The target is an immunoglobulin-like domain-containing protein from an unclassified Pseudomonas, possibly just one domain of it: MAKLTATETVSEGGQITYTVTLTNKDGLPINSHSALTLTLSDCKTVITVPANGTTGSVTVTAPDNVYSGANAPVEQSLKYVSGADAWKFEQLTLDETKVSTEVTDEPG

The starting design is a helical minibinder of 81 residues: SRAAAERADLERYAREAAGMIRELRRLKQQGRRREADRLMSRIFDLMPAYNSPEHRRAFRRNPDLMNENIALEDEVVALNN

Co-folded model of the target and the binder:
């Protein structure tokens, strides 16, 4: 199973870190594979889990929308997994639960 | 038969995906970002339907199509800059 996590809160223009973790059905790390690529629901953001790695991450800049009020949360979910070994894992499933990052007004 | 229907479905998917990826490459080369983004979204509406455990088993039964699918995936990732 692949699970996505994200930074909970950032200011406008701040950094959101998305992390993917690979676990087996017992919740233990999976670490015997070629490199895997995960594409998020925006169809643009990509996370690479290196060969034999259990985690991968990417950092993106939060939207800078200071236009008159509250910023919408940034939502992402896992959309697709690719790589030569993606098809070999018996339980290679994606946890598509949305993760949400609150974007706050710039404090200073 | 089931095996023939399964293979025909994978071949149809492979043709559709390959066509979209060729068009995506063209749009990116032309700098047509909005159209490329829209097509990328359509590609990621199509490809996940063929990435289930059931479809992975179907691809393993058809290794030539599995290898083609891996190449298509690699190209999509490469174009996603």
């Amino acid at each position: 199973m692949a699970k996505l996590t994200a930074t909970e809160t950032v200011s406008e223009g701040g950094q959101i870190t998305y992390t993917v973790t690979l676990t087996n059905k017992d919740g233990l790390p999976i670490n015997s594979h070629s490199a895997l690529t995960l594409t998020l629901s925006d169809c643009k953001t990509v996370i690479t889990v290196p060969a034999n790695g259990t985690t991968g991450s990417v950092t993106v800049t939060a939207p800078d929308n200071v236009y008159s009020g509250a910023n919408a949360p940034v939502e992402q979910s896992l959309k697709y997994v690719s790589g030569a070994d993606a098809w070999k894992f018996e339980q290679l499933t994606l946890d598509e639960t949305k993760v949400s990052t609150e974007v706050t007004d710039e404090p200073g | 038969s089931r095996a023939a229907a399964e293979r025909a479905d994978l071949e149809r998917y492979a043709r559709e995906a390959a066509g979209m990826i060729r068009e995506l490459r063209r749009l990116k080369q032309q700098g047509r970002r909005r159209e490329a983004d829209r097509l990328m979204s359509r590609i990621f509406d199509l490809m996940p339907a063929y990435n289930s455990p059931e479809h992975r088993r179907a691809f393993r039964r058809n290794p030539d199509l599995m290898n083609e699918n891996i190449a298509l995936e690699d190209e999509v990732v490469a174009l996603n800059n």

The site spans target strands carrying Thr37, Thr39, Val46 and Lys79 to Ser82, and loops carrying Cys43, Lys44, Trp87 and Leu92. Binder helices 2 and 4 cover the strands, while helix 3 meets the Trp87 loop. All structures and changes in binding here are computed predictions, unconfirmed by measurement. Every edit is in the binder, and each mutant is made from and compared with the best design so far, the reference.

The first mutant combines Asp45→Trp, Asn51→Ile and Met66→Thr, and ranks far worse. In the reference, Asp45 grazes target Lys79, Asn51 hydrogen-bonds to the backbone of target Val81, and Met66 rests on target Trp87. Isoleucine cannot make that bond and threonine has less reach than methionine, but the mutant cannot be placed reliably, and no single edit can be blamed.

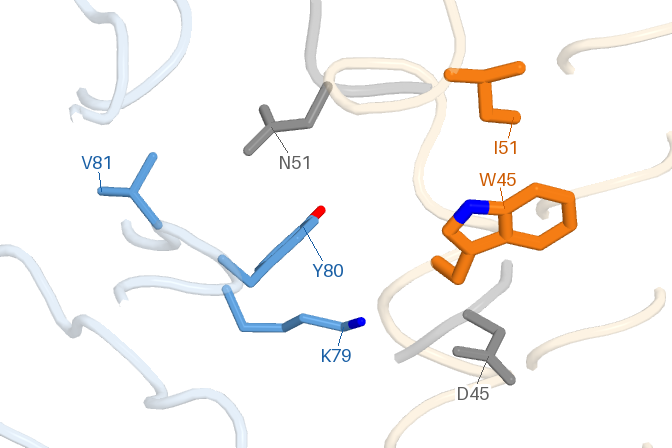
Asn51→Ile and Asp45→Trp laid onto the reference pose near target Lys79, Tyr80 and Val81, with old side chains gray, new ones orange and target residues blue. Throughout, dashed lines are the polar contacts of just the one model drawn; the discussion ignores those that don't recur across predictions.

Ser41→Arg is predicted to be neutral. The serine only brushes target Cys43, and arginine adds equally faint contact with the target's Ser41 and Asp42. The edit is not kept.

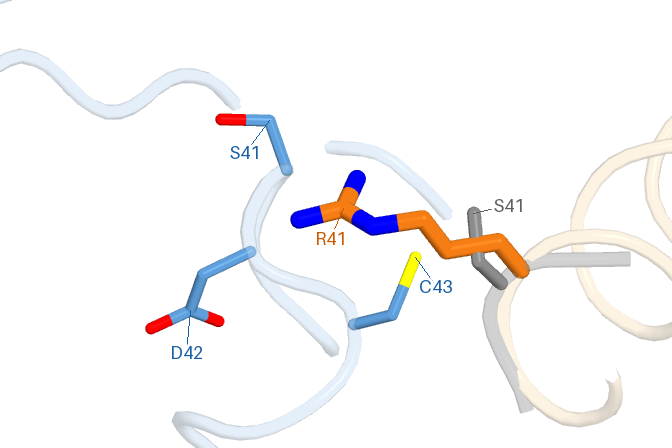
Binder Ser41→Arg beside target Ser41, Asp42 and Cys43.

Glu73→Gln is expected to hurt. The glutamate hydrogen-bonds to target Tyr80 and lies against Ser82, whereas the mutant has no dependable pose. Since the two side chains are similar in size, the amide may simply be a poorer acceptor for the tyrosine hydroxyl.

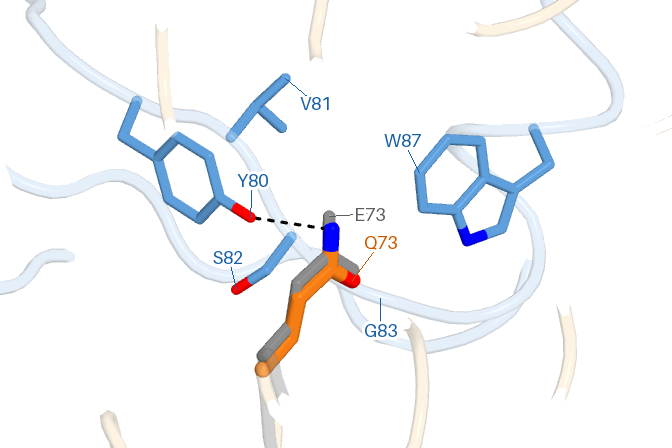
Glu73→Gln near target Tyr80, Ser82 and Trp87.

Glu73→Phe is predicted to be tolerated, leaving the reference unchanged. The ring still contacts target Tyr80 and Ser82, and binder Asn69 takes over the hydrogen bond to Tyr80, although binder Asp37 loses its salt bridge. Aromatic packing plausibly compensates for the missing carboxylate in a way glutamine cannot.

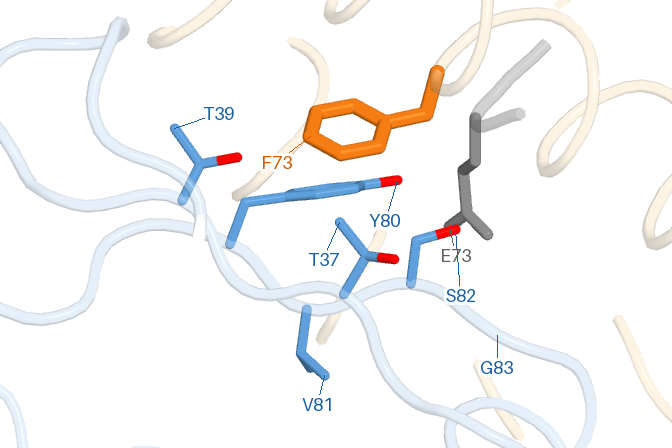
Glu73→Phe among target Thr37, Thr39, Tyr80 and Ser82.

With Met47→Ile, the design is far inferior by the score. Methionine lies against target Tyr80, and with isoleucine no convincing complex emerges. Both are hydrophobic, so shape probably matters: a flexible, unbranched chain may fit against the ring where a β-branched one does not.

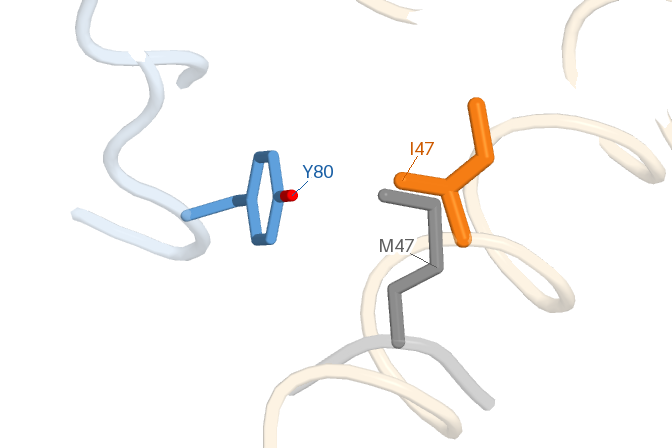
Met47→Ile beside target Tyr80.

Asp37→Glu ranks level with the reference and is not kept. Aspartate forms a salt bridge with target Lys44, which the longer glutamate scarcely contacts. That ion pair therefore seems dispensable.

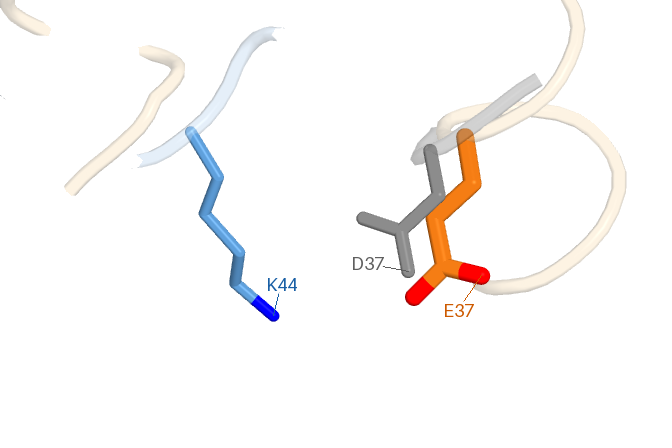
Asp37→Glu beside target Lys44.

Together, Met40→Leu, Met47→Pro and Asn80→Arg are predicted to be severely deleterious. The methionines normally meet target Cys43 and Tyr80, and Asn80 hydrogen-bonds to the target backbone at Cys43 and Lys44. The mutant's pose is uncertain. Proline within helix 2 is a natural suspect because it interrupts helical hydrogen bonding, but its effect is not isolated.

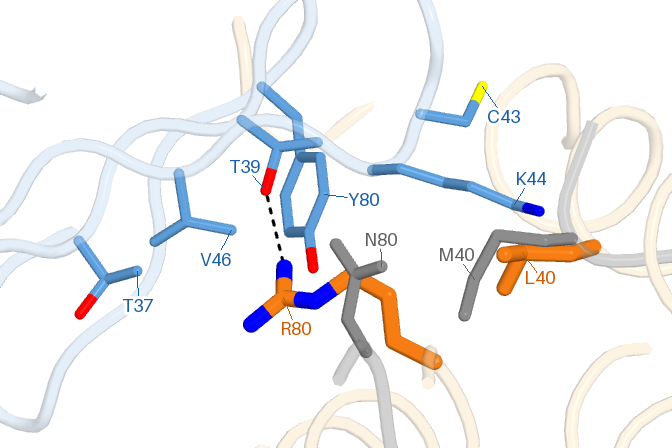
Asn80→Arg and Met40→Leu near target Cys43, Lys44 and Val46.

The mutant with Asp37→Ser, Arg56→Met and Glu73→Leu ranks far worse. It removes the groups that pair with target Lys44, the Leu92 backbone and Tyr80, respectively, and it cannot be positioned with confidence. Other changes at 37 and 73 are tolerated, so the cause may be the loss of Arg56 or the combined losses.

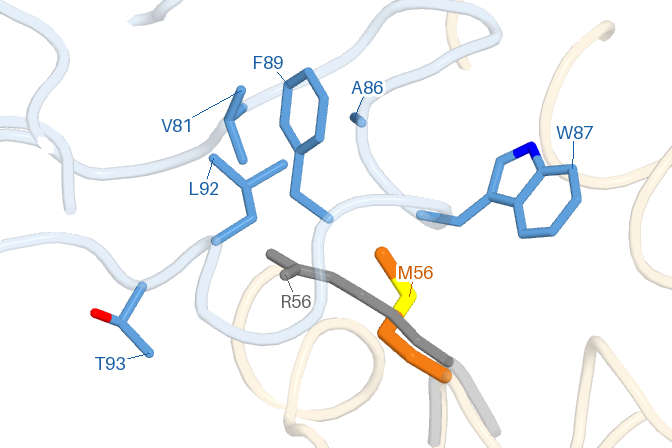
Arg56→Met laid onto the reference pose near target Trp87 and Leu92.

Combining Ser41→Arg, Pro48→Val and Glu73→Phe is predicted to be beneficial, and this mutant becomes the reference. Arg41 remains at the fringe, Val48 inherits proline's contacts with target Lys79 and Tyr80, and Phe73 covers target Thr37 as well as Tyr80 and Ser82. The edits at 41 and 73 are each neutral alone, which suggests a benefit from relieving helix 2 of its proline, though the three may act jointly.

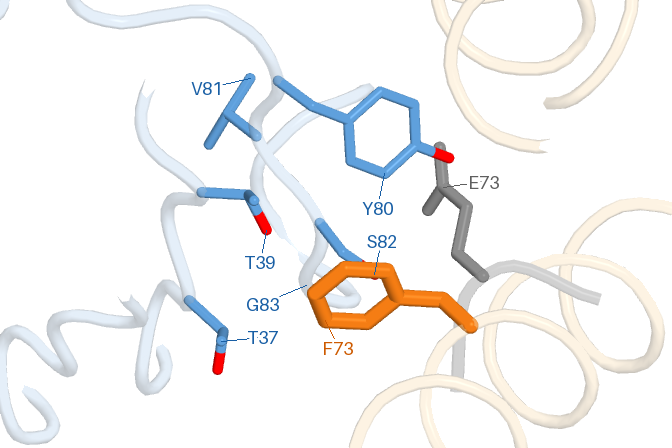
Glu73→Phe with target Thr37, Thr39, Tyr80 and Ser82.

Met40→Ile is superior by the score and is carried forward. Both side chains make only glancing contact with target Cys43 in these models, so the contacts do not explain the gain.

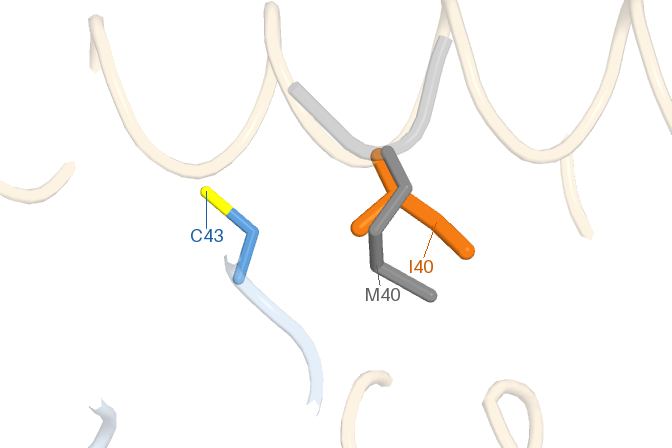
Met40→Ile beside target Cys43.

Pairing Met47→His with Asn80→Phe is predicted to be highly damaging. Histidine still meets target Tyr80, and phenylalanine trades a hydrogen bond to the target's Cys43 backbone for packing against Cys43, Lys44 and Val46. The lost bond or the polar ring at 47 could be responsible. Broader contact need not make a better design.

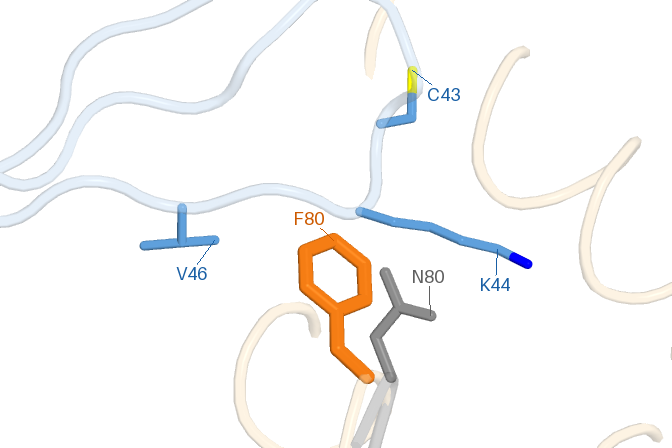
Asn80→Phe near target Cys43, Lys44 and Val46.

Phe73→Asp is expected to make little difference, and phenylalanine stays. Aspartate gives up contact with target Thr37 but hydrogen-bonds to Tyr80 and Trp87, while several other contacts shift. This supports the idea that either a carboxylate or an aromatic ring can serve here.

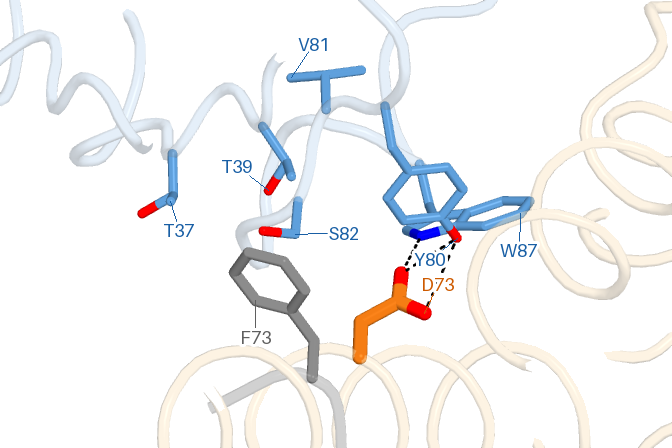
Phe73→Asp among target Thr37, Tyr80, Ser82 and Trp87.

For Arg60→Gln the prediction is neutral, and the reference stands. Arginine bonds to the backbone of target Lys88 and pairs with Glu90. Glutamine instead leans on target Trp87 and bonds to its backbone, apparently an even exchange.

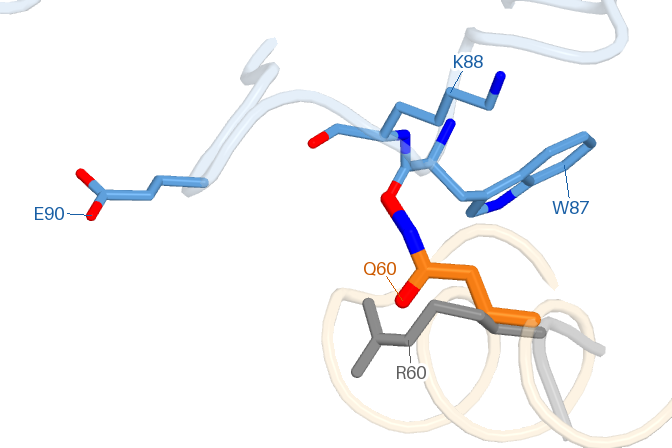
Arg60→Gln near target Trp87, Lys88 and Glu90.

Phe44→Met with Asn51→Ser ranks better and becomes the reference. Methionine keeps target Cys43 and Tyr80 while exchanging Thr39 for Lys79. Serine stays on target Tyr80 but loses Trp87 and the bond to the Val81 backbone. Elsewhere, binder Asp37 and Asn80 gain polar contacts with target Lys44, and binder Asn69 bonds to target Tyr80. Smaller side chains may let the helices settle more favorably, though neither edit is tested alone.

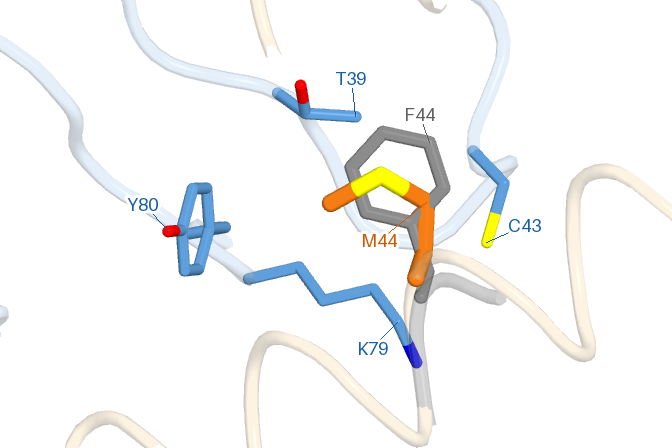
Phe44→Met among target Thr39, Cys43, Lys79 and Tyr80.

Arg41→His, Met44→Phe and Phe73→Glu are together expected to hurt. Locally, each adds something: His41 bonds to the backbone of target Asp42, Phe44 reaches target Thr39, and Glu73 bonds to target Tyr80 and Trp87. However, position 73 leaves the target threonines, binder Val48 and Asn69 lose target Tyr80, and binder Ile70 loses target Gly83. These losses may outweigh the new bonds.

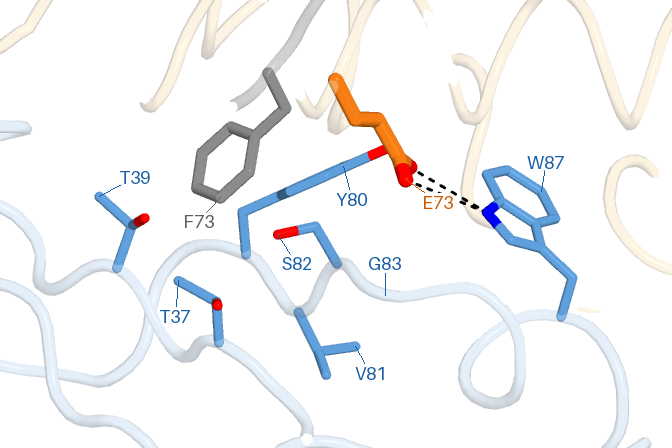
Phe73→Glu among target Thr37, Thr39, Tyr80 and Trp87.

The combination of Asp9→Glu, Ala71→Arg and Glu75→Gln is predicted to be tolerated, but is not adopted. Position 9 lies in helix 1 and the others in helix 4, and none has lasting contact with the target before or after.

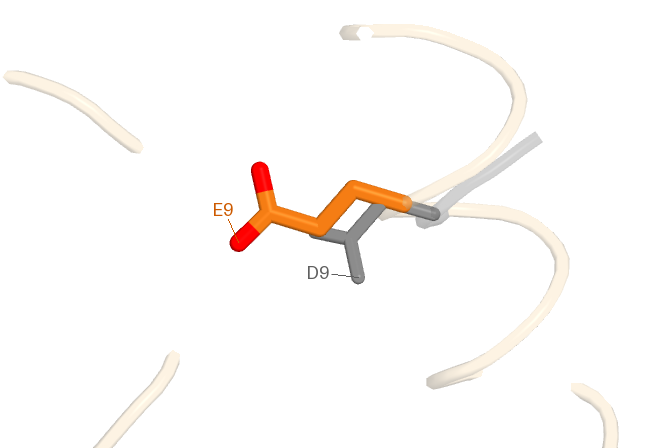
Asp9→Glu, with no target residue close enough to draw.

Glu75→Gln alone ranks about the same as the reference, which stays. Neither side chain consistently reaches the target, which probably explains why removing the charge matters so little.

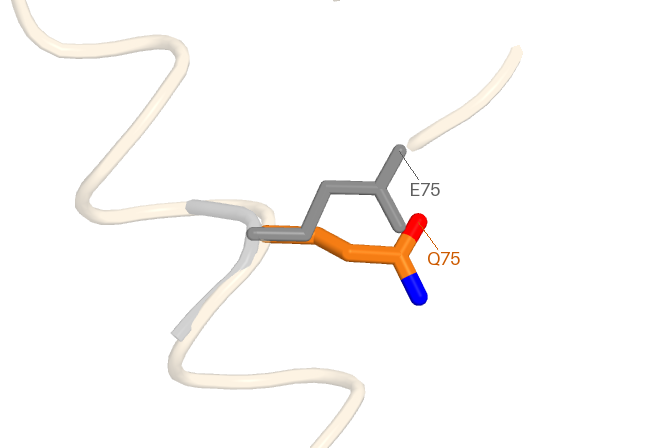
Glu75→Gln, with no target residue in drawing range.

Ala71→Arg alone is predicted to be neutral and is not kept. Despite its length and charge, arginine finds no stable partner on the target, just as alanine has none.

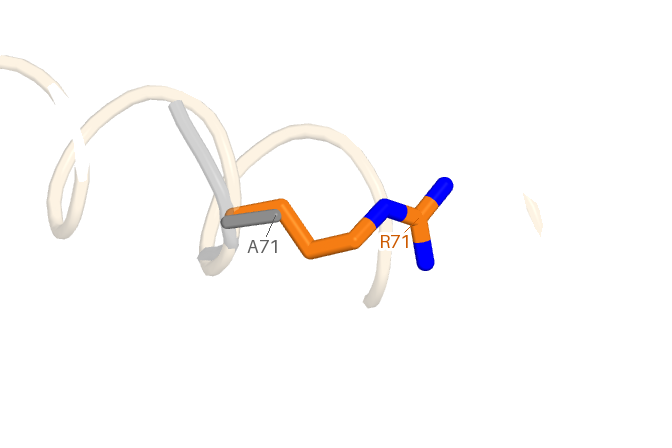
Ala71→Arg, with no target residue near enough to show.

The best design overall carries Met40→Ile, Ser41→Arg, Phe44→Met, Pro48→Val, Asn51→Ser and Glu73→Phe. It ranks far better than the start, and its interface is predicted with confidence.

Its sequence is: SRAAAERADLERYAREAAGMIRELRRLKQQGRRREADRLIRRIMDLMVAYSSPEHRRAFRRNPDLMNENIALFDEVVALNN

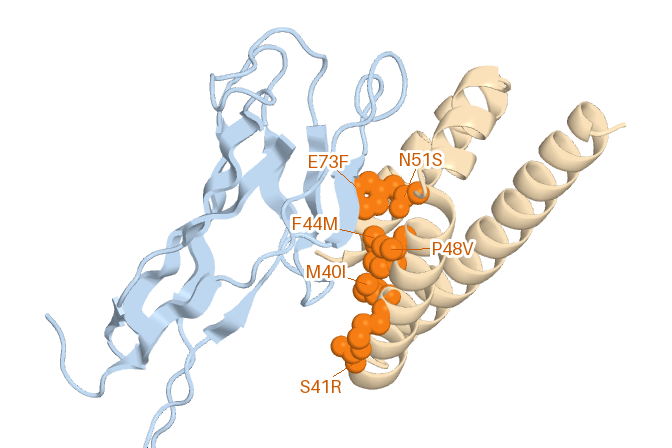
The whole final complex, with the target pale blue, the binder pale orange and side chains that differ from the start as orange spheres.

The predictions favor a binder that surrounds target Tyr80. Helix 2 supplies Met44, Met47, Val48 and a small Ser51, while helix 4 supplies a hydrogen bond from Asn69 and the ring of Phe73. A carboxylate is a comparable single edit at 73, whereas glutamine is disfavored. Near target Cys43, isoleucine is preferred to methionine at binder position 40.

Around this core, the favored design holds the target's loops through backbone hydrogen bonds, from binder Arg56 to Leu92, binder Arg60 (or glutamine) to Trp87, and binder Asn80 to Lys44. Binder Phe59 and Met66 give target Trp87 hydrophobic cover. The salt bridge from binder Asp37 appears optional, and positions 9, 71 and 75 tolerate the edits tried. The predictions argue against proline in helix 2 and, most clearly, against replacing Met47, since every mutant lacking it ranks far worse. Replacing Arg56, Met66 or Asn80 also looks risky, although that evidence comes only from combined edits.